A histidine, set on a helix between an aspartate and a patch of hydrophobic side chains, marks the site where a nanobody is modelled against a DUF3077 domain-containing protein from Pseudomonas. Every structure and binding outcome here is computed, and none is measured.

Target: MTDIAFLPEEAKQRWRDLTHAMAIMGLGHLARLYGQLEGYIMALLDFGRVTAPQGKQLLKAAADLFAQCRSEYLKHKQKPRRHIAGAVGERIEQSQRRSQRVC

Starting nanobody: QVQLVETGGGLVQAGGSLRLSCAASGSTLSNYYVGWFRQAPGKEREFVATILGSEVSTYYADSVKGRFTISRDNGKNMVYLQMHSLKPEDTAIYYCAAWDKSKFVLIFRLKYWGQGTQVTVSS

Numbering runs sequentially along each chain, not by an antibody scheme. The nanobody's CDR2 and neighboring framework cover target D17, A21, I24 and M25, while CDR3 reaches from that histidine, H20, to a second helix bearing E72, Y73 and H76. All mutations are in the binder. Each trial is compared with the baseline, the best design so far, and its mutations are dropped unless they improve on it.

Trial 1. What does Y59W/W99I/K103Y, spanning CDR2 and CDR3, do?

Prediction: Binding is far weaker. In the baseline, Y59 lies against target L18, A21, M25 and L33, W99 hydrogen-bonds to target H20, and K103 only grazes it. Isoleucine cannot make that bond, but the variant has no reliable pose, and no one mutation can be blamed.

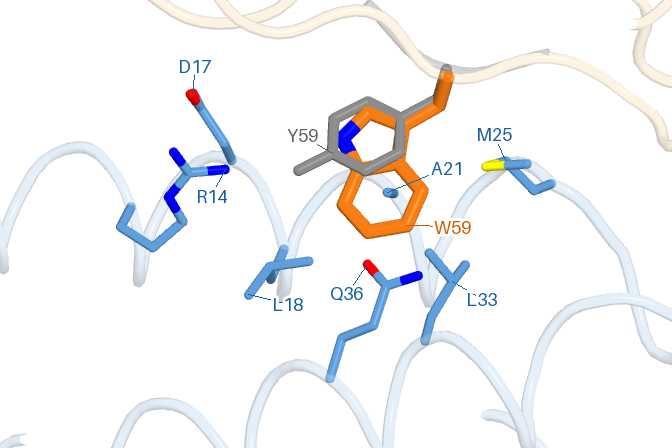
Y59W laid onto the earlier pose near target L18, A21 and M25, with the old side chain gray, the new one orange and target residues blue. Each close-up shows one of several predicted models, with close polar atoms joined by dashes; some don't hold up in repeat predictions, and the text doesn't count them.

Trial 2. How does F108G in CDR3 fare?

Prediction: It is expected to hurt badly. F108 rests on target E72, Y73 and H76, and with glycine the model finds no convincing pose. Losing the ring and loosening the loop could both contribute.

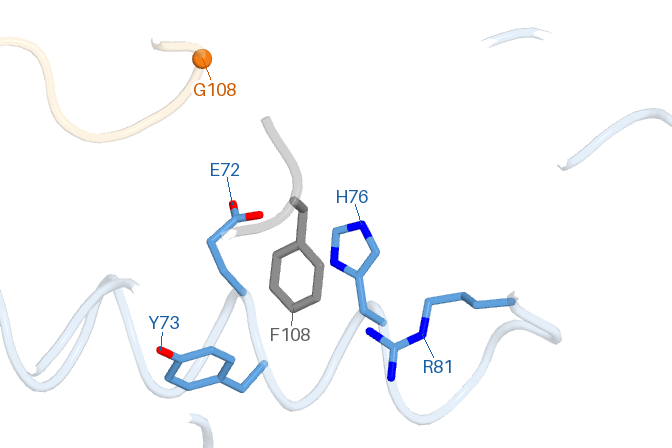
F108G laid onto the earlier pose near target E72, Y73 and H76.

Trial 3. What about L106D, in the same loop?

Prediction: It ranks far worse. L106 packs against target A23 and E72, while the variant has no dependable pose. Aspartate would replace a hydrophobic contact with a negative charge beside a glutamate, a likely repulsion.

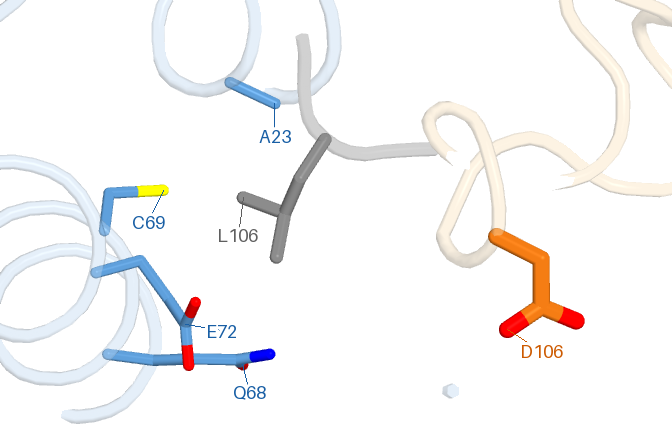
L106D laid onto the earlier pose near target A23 and E72.

Trial 4. What follows from Y33I/G53D/F104S, one mutation per CDR?

Prediction: Binding is weaker. I33 still touches target H20, but D53 brings a like charge near target D17, and S104 gives up the phenylalanine's packing on target T19, A23 and L65. The binder shifts, breaking the salt bridge from framework D62 to target R32. Repulsion and lost packing are both plausible causes.

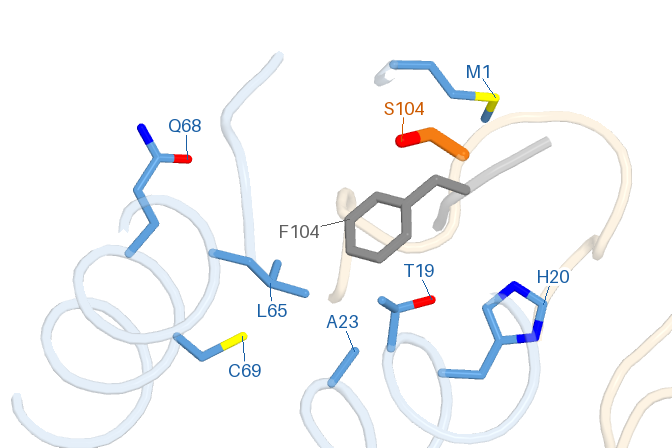
F104S with target T19, A23 and L65.

Trial 5. How does Y33W/G53S/S57T, in CDR1 and CDR2, compare?

Prediction: The set is harmless, with no gain. W33 stays on target H20, T57 preserves the hydrogen bond to target D17, and S53 adds bonding to that aspartate. The shifted pose loses the bond from W99 to target H20, perhaps offsetting this.

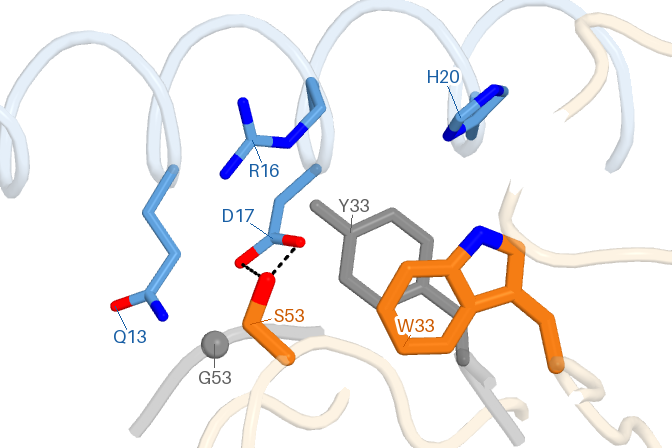
Y33W and G53S with target Q13, D17 and H20.

Trial 6. What happens with Y33P/T50R, also in CDR1 and CDR2?

Prediction: The pair is very harmful. Y33 and T50 lie against target H20 and I24 respectively, and no credible pose survives their replacement. Proline may distort CDR1, or a long, charged arginine may fit poorly against isoleucine.

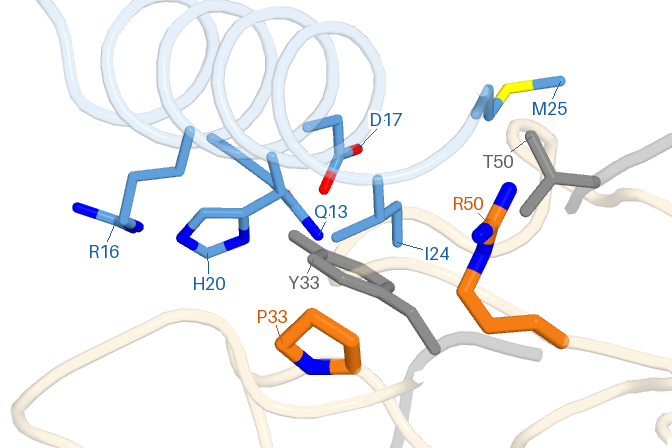
Y33P and T50R with target H20 and I24.

Trial 7. Where does G53Y/F104V/F108D rank?

Prediction: It ranks worse. Y53 gains packing on target Q13 and a backbone hydrogen bond to target D17, but neither V104 nor D108 keeps a steady contact. The gain in CDR2 apparently cannot make up for both CDR3 rings.

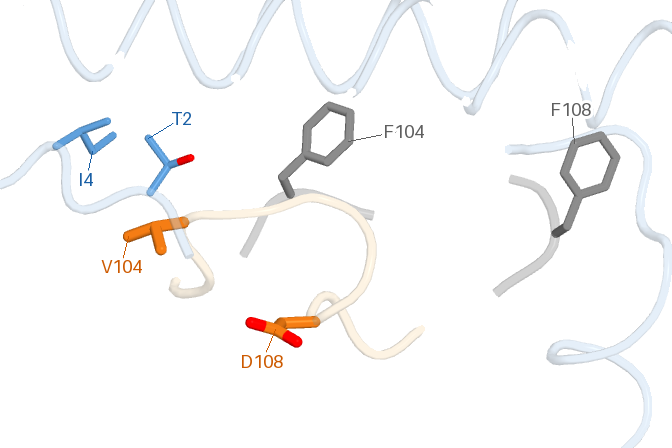
F104V and F108D with target T2 and I4, the old binder laid onto the new pose.

Trial 8. What is the effect of S57M in CDR2?

Prediction: It is computed to be highly unfavorable. S57 hydrogen-bonds to target D17, whereas methionine has no hydroxyl and finds no lasting contact. The binder moves, and although Y33 now bonds to the aspartate, Y59 leaves target L18. Since threonine kept the bond in trial 5, a small hydroxyl side chain seems to suit this spot.

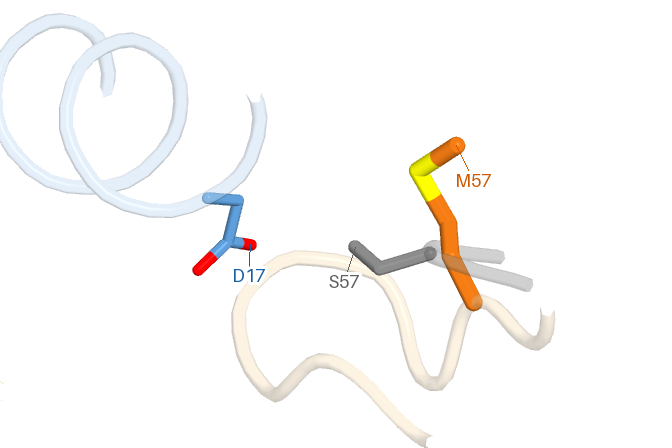
S57M with target D17.

Trial 9. How does CDR3 respond to W99H/F104L/F108Q?

Prediction: The combination is expected to hurt. L104 still packs on target A23 and L65. However, H99 touches target H20 without tryptophan's hydrogen bond or its reach to target I24, and Q108 only brushes the second helix. Thinner packing at either position could explain the decline.

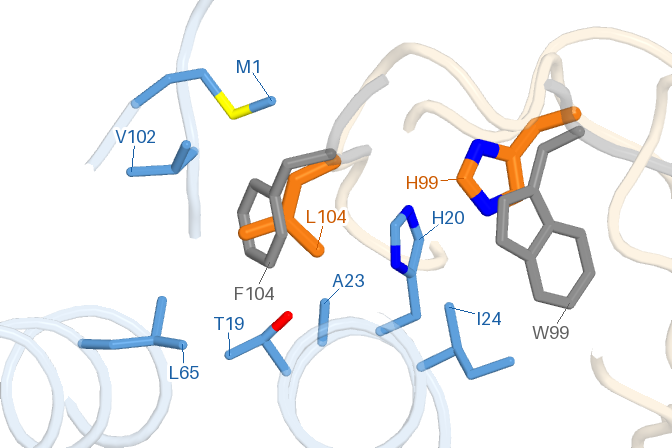
F104L and W99H with target H20, A23, I24 and L65.

Trial 10. What does L52N in CDR2 do?

Prediction: Binding is weaker. Leucine packs against target D17 and A21, while asparagine makes only glancing contact with target Q13 and D17 in a shifted pose. A polar amide is probably poor cover for the alanine's methyl group.

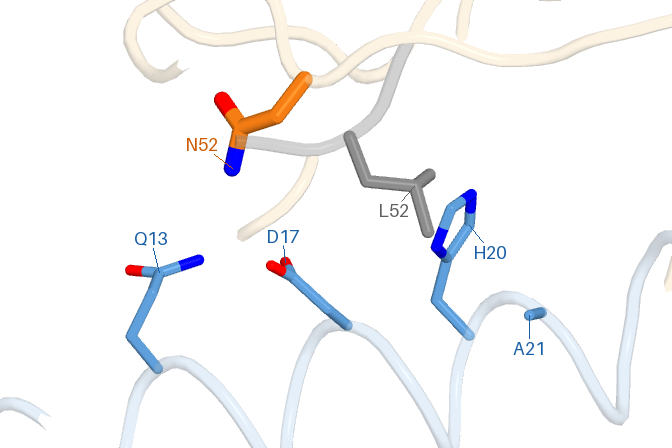
L52N with target Q13, D17 and A21.

Trial 11. How does F104W/V105Y in CDR3 fare?

Prediction: It ranks far worse. F104 sits against target T19, A23 and L65, with V105 at the fringe of target A23 and I24. Enlarging both may crowd the loop, but the pose is too uncertain to tell.

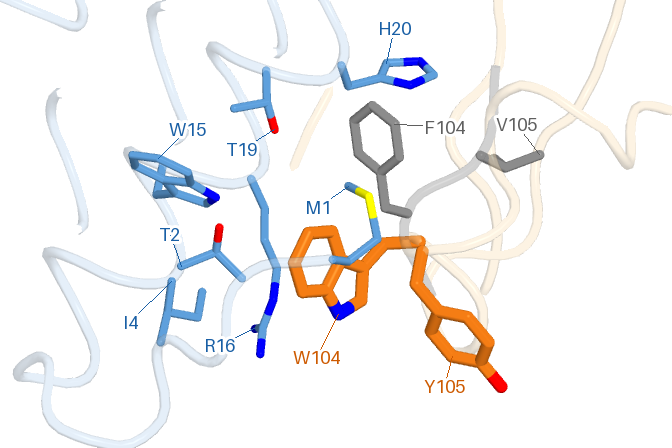
F104W and V105Y with target R16, T19 and H20.

Trial 12. What comes of R109D, a charge reversal in CDR3?

Prediction: It is helpful, and becomes the baseline. Arginine only skims target E72, whereas aspartate accepts a hydrogen bond from the backbone of target S99. The binder also resettles, with F37 and L110 replacing T50 against target I24. The benefit may come from the bond, the repacking or both.

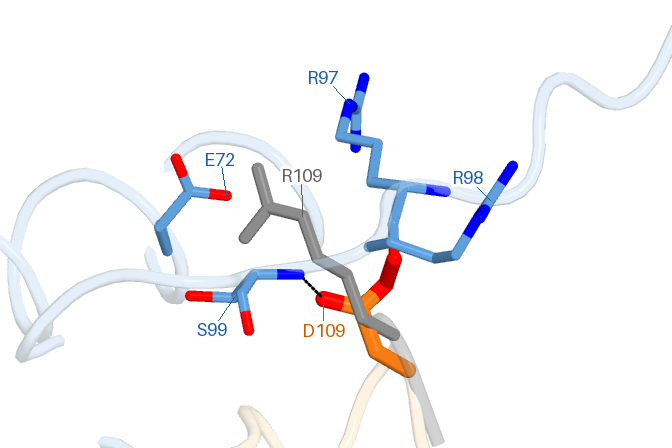
R109D with target E72 and S99.

Trial 13. What about L52V?

Prediction: This ranks worse. Leucine touches target D17 in this baseline, and valine touches both that and target H20, so the contacts do not explain the loss.

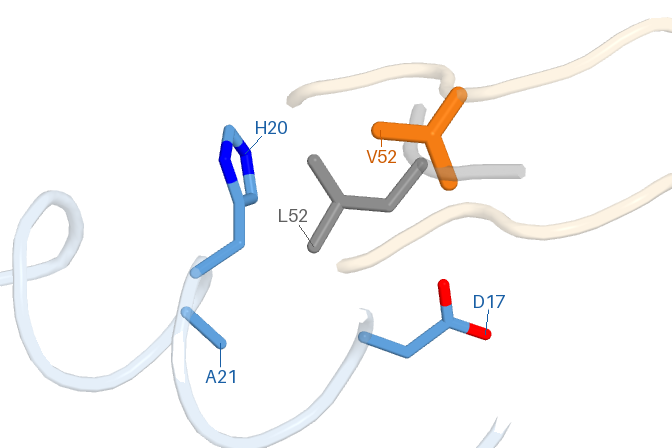
L52V with target D17, H20 and A21.

Trial 14. What does Y33L/L106F, in CDR1 and CDR3, do?

Prediction: Binding is stronger, and both mutations join R109D in the baseline. Binder L33 stays against target H20. F106 retains leucine's contacts with target A23 and E72 and extends to target Q68 and C69. Fuller packing between the helices is a plausible cause, though neither mutation is tested alone.

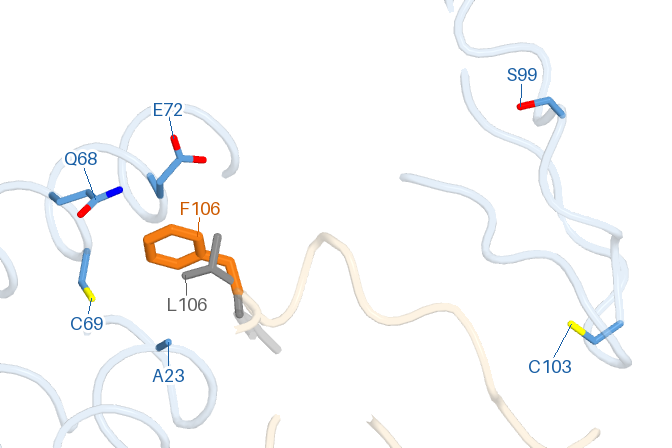
L106F with target A23, Q68, C69 and E72.

Trial 15. How does L33N in CDR1 compare?

Prediction: It is harmless, ranking about the same. Asparagine hardly reaches target H20, where leucine packs, and G53 loses a backbone hydrogen bond to target D17. This suggests that packing from position 33 contributes little.

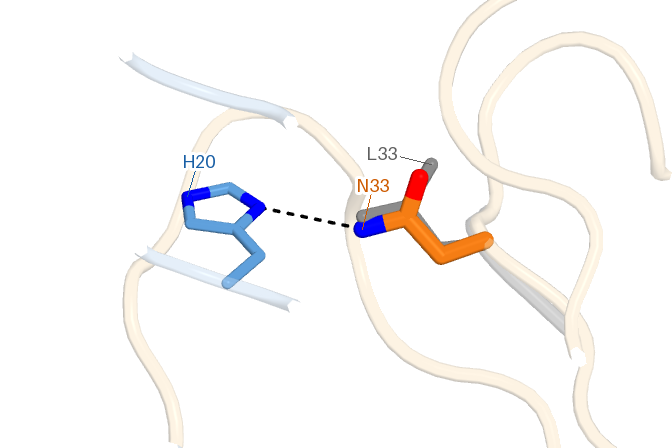
L33N with target H20.

Trial 16. What happens when Y59W/F108D is applied to this baseline?

Prediction: Binding is essentially unchanged. W59 keeps tyrosine's hydrophobic contacts and adds target D17. D108 gives up the ring's packing and sits near the like-charged target E72, while I107 gains contact with target Y73. Gains may balance losses, or the improved baseline may depend less on F108.

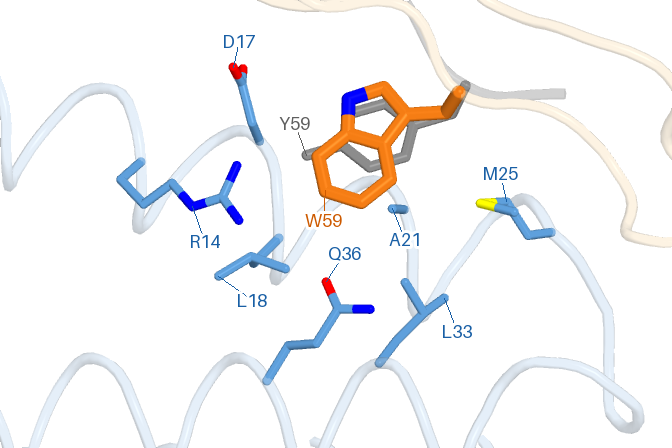
Y59W with target D17, L18, A21, M25 and L33.

Trial 17. What is the effect of K101P/F104I/K111P in CDR3?

Prediction: The set is computed to be favorable, and all of it enters the baseline. Both lysines were marginal to the interface. P101 makes a backbone hydrogen bond to target H20, while P111 has no steady partner. I104 keeps target T19 and trades target A23 and L65 for H20. The prolines may stiffen the loop in a useful shape, but the credit cannot be divided.

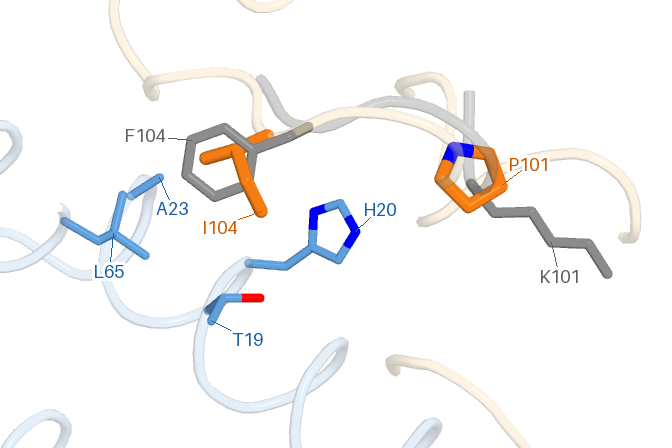
F104I and K101P with target T19, H20, A23 and L65.

Trial 18. How does L52F/E55S/F108G, in CDR2 and CDR3, fare?

Prediction: It is very harmful. F52 keeps target D17 and A21 but loses H20, and position 55 has no stable contact before or after. G108 exchanges packing on target Y73 and H76 for a backbone hydrogen bond to target R91, and I107 comes off target I24. The result echoes trial 2, although glycine is not isolated here.

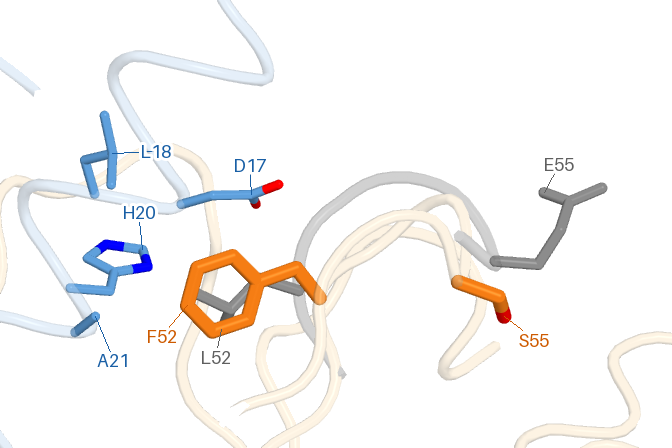
L52F and E55S with target D17, H20 and A21.

The best design comes from trial 17 and carries Y33L/K101P/F104I/L106F/R109D/K111P. It ranks far better than the start, with a confidently predicted interface.

Final nanobody: QVQLVETGGGLVQAGGSLRLSCAASGSTLSNYLVGWFRQAPGKEREFVATILGSEVSTYYADSVKGRFTISRDNGKNMVYLQMHSLKPEDTAIYYCAAWDPSKIVFIFDLPYWGQGTQVTVSS

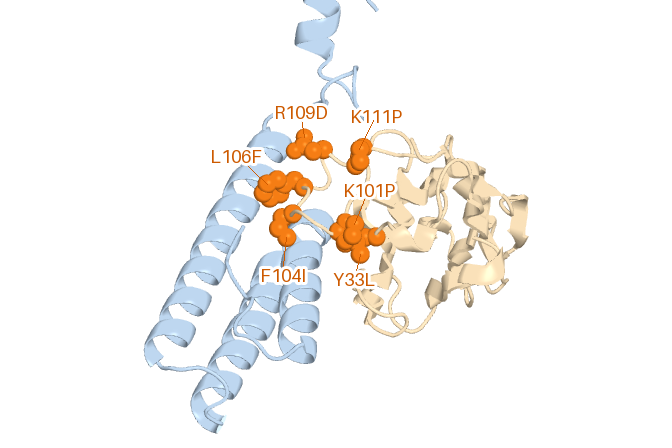
The final complex, with the target pale blue, the binder pale orange and side chains that differ from the start as orange spheres.

For this target, the predictions favor hydrophobic cover along the H20 helix with a few well-placed polar bonds. Binder F47, T50, W99 and I107 surround target I24, and I107 also bonds backbone to backbone with target A23. Leucine is the preferred residue at 52, an aromatic suits 59, and a small hydroxyl at 57 pairs with target D17. Framework D62 meets target R32.

In CDR3, the predictions favor hydrophobic residues at 104 and 106, with isoleucine and phenylalanine in the best design, and a ring at 108 against target Y73 and H76, though aspartate there is tolerated alongside W59. Aspartate at 109 is expected to help, despite making no steady contact in the final model. Prolines at 101 and 111 are supported only together with I104, and position 33 accepts varied side chains.

The clearest choices to avoid, each predicted to be harmful on its own, are glycine at 108, aspartate at 106, methionine at 57, and asparagine or valine at 52.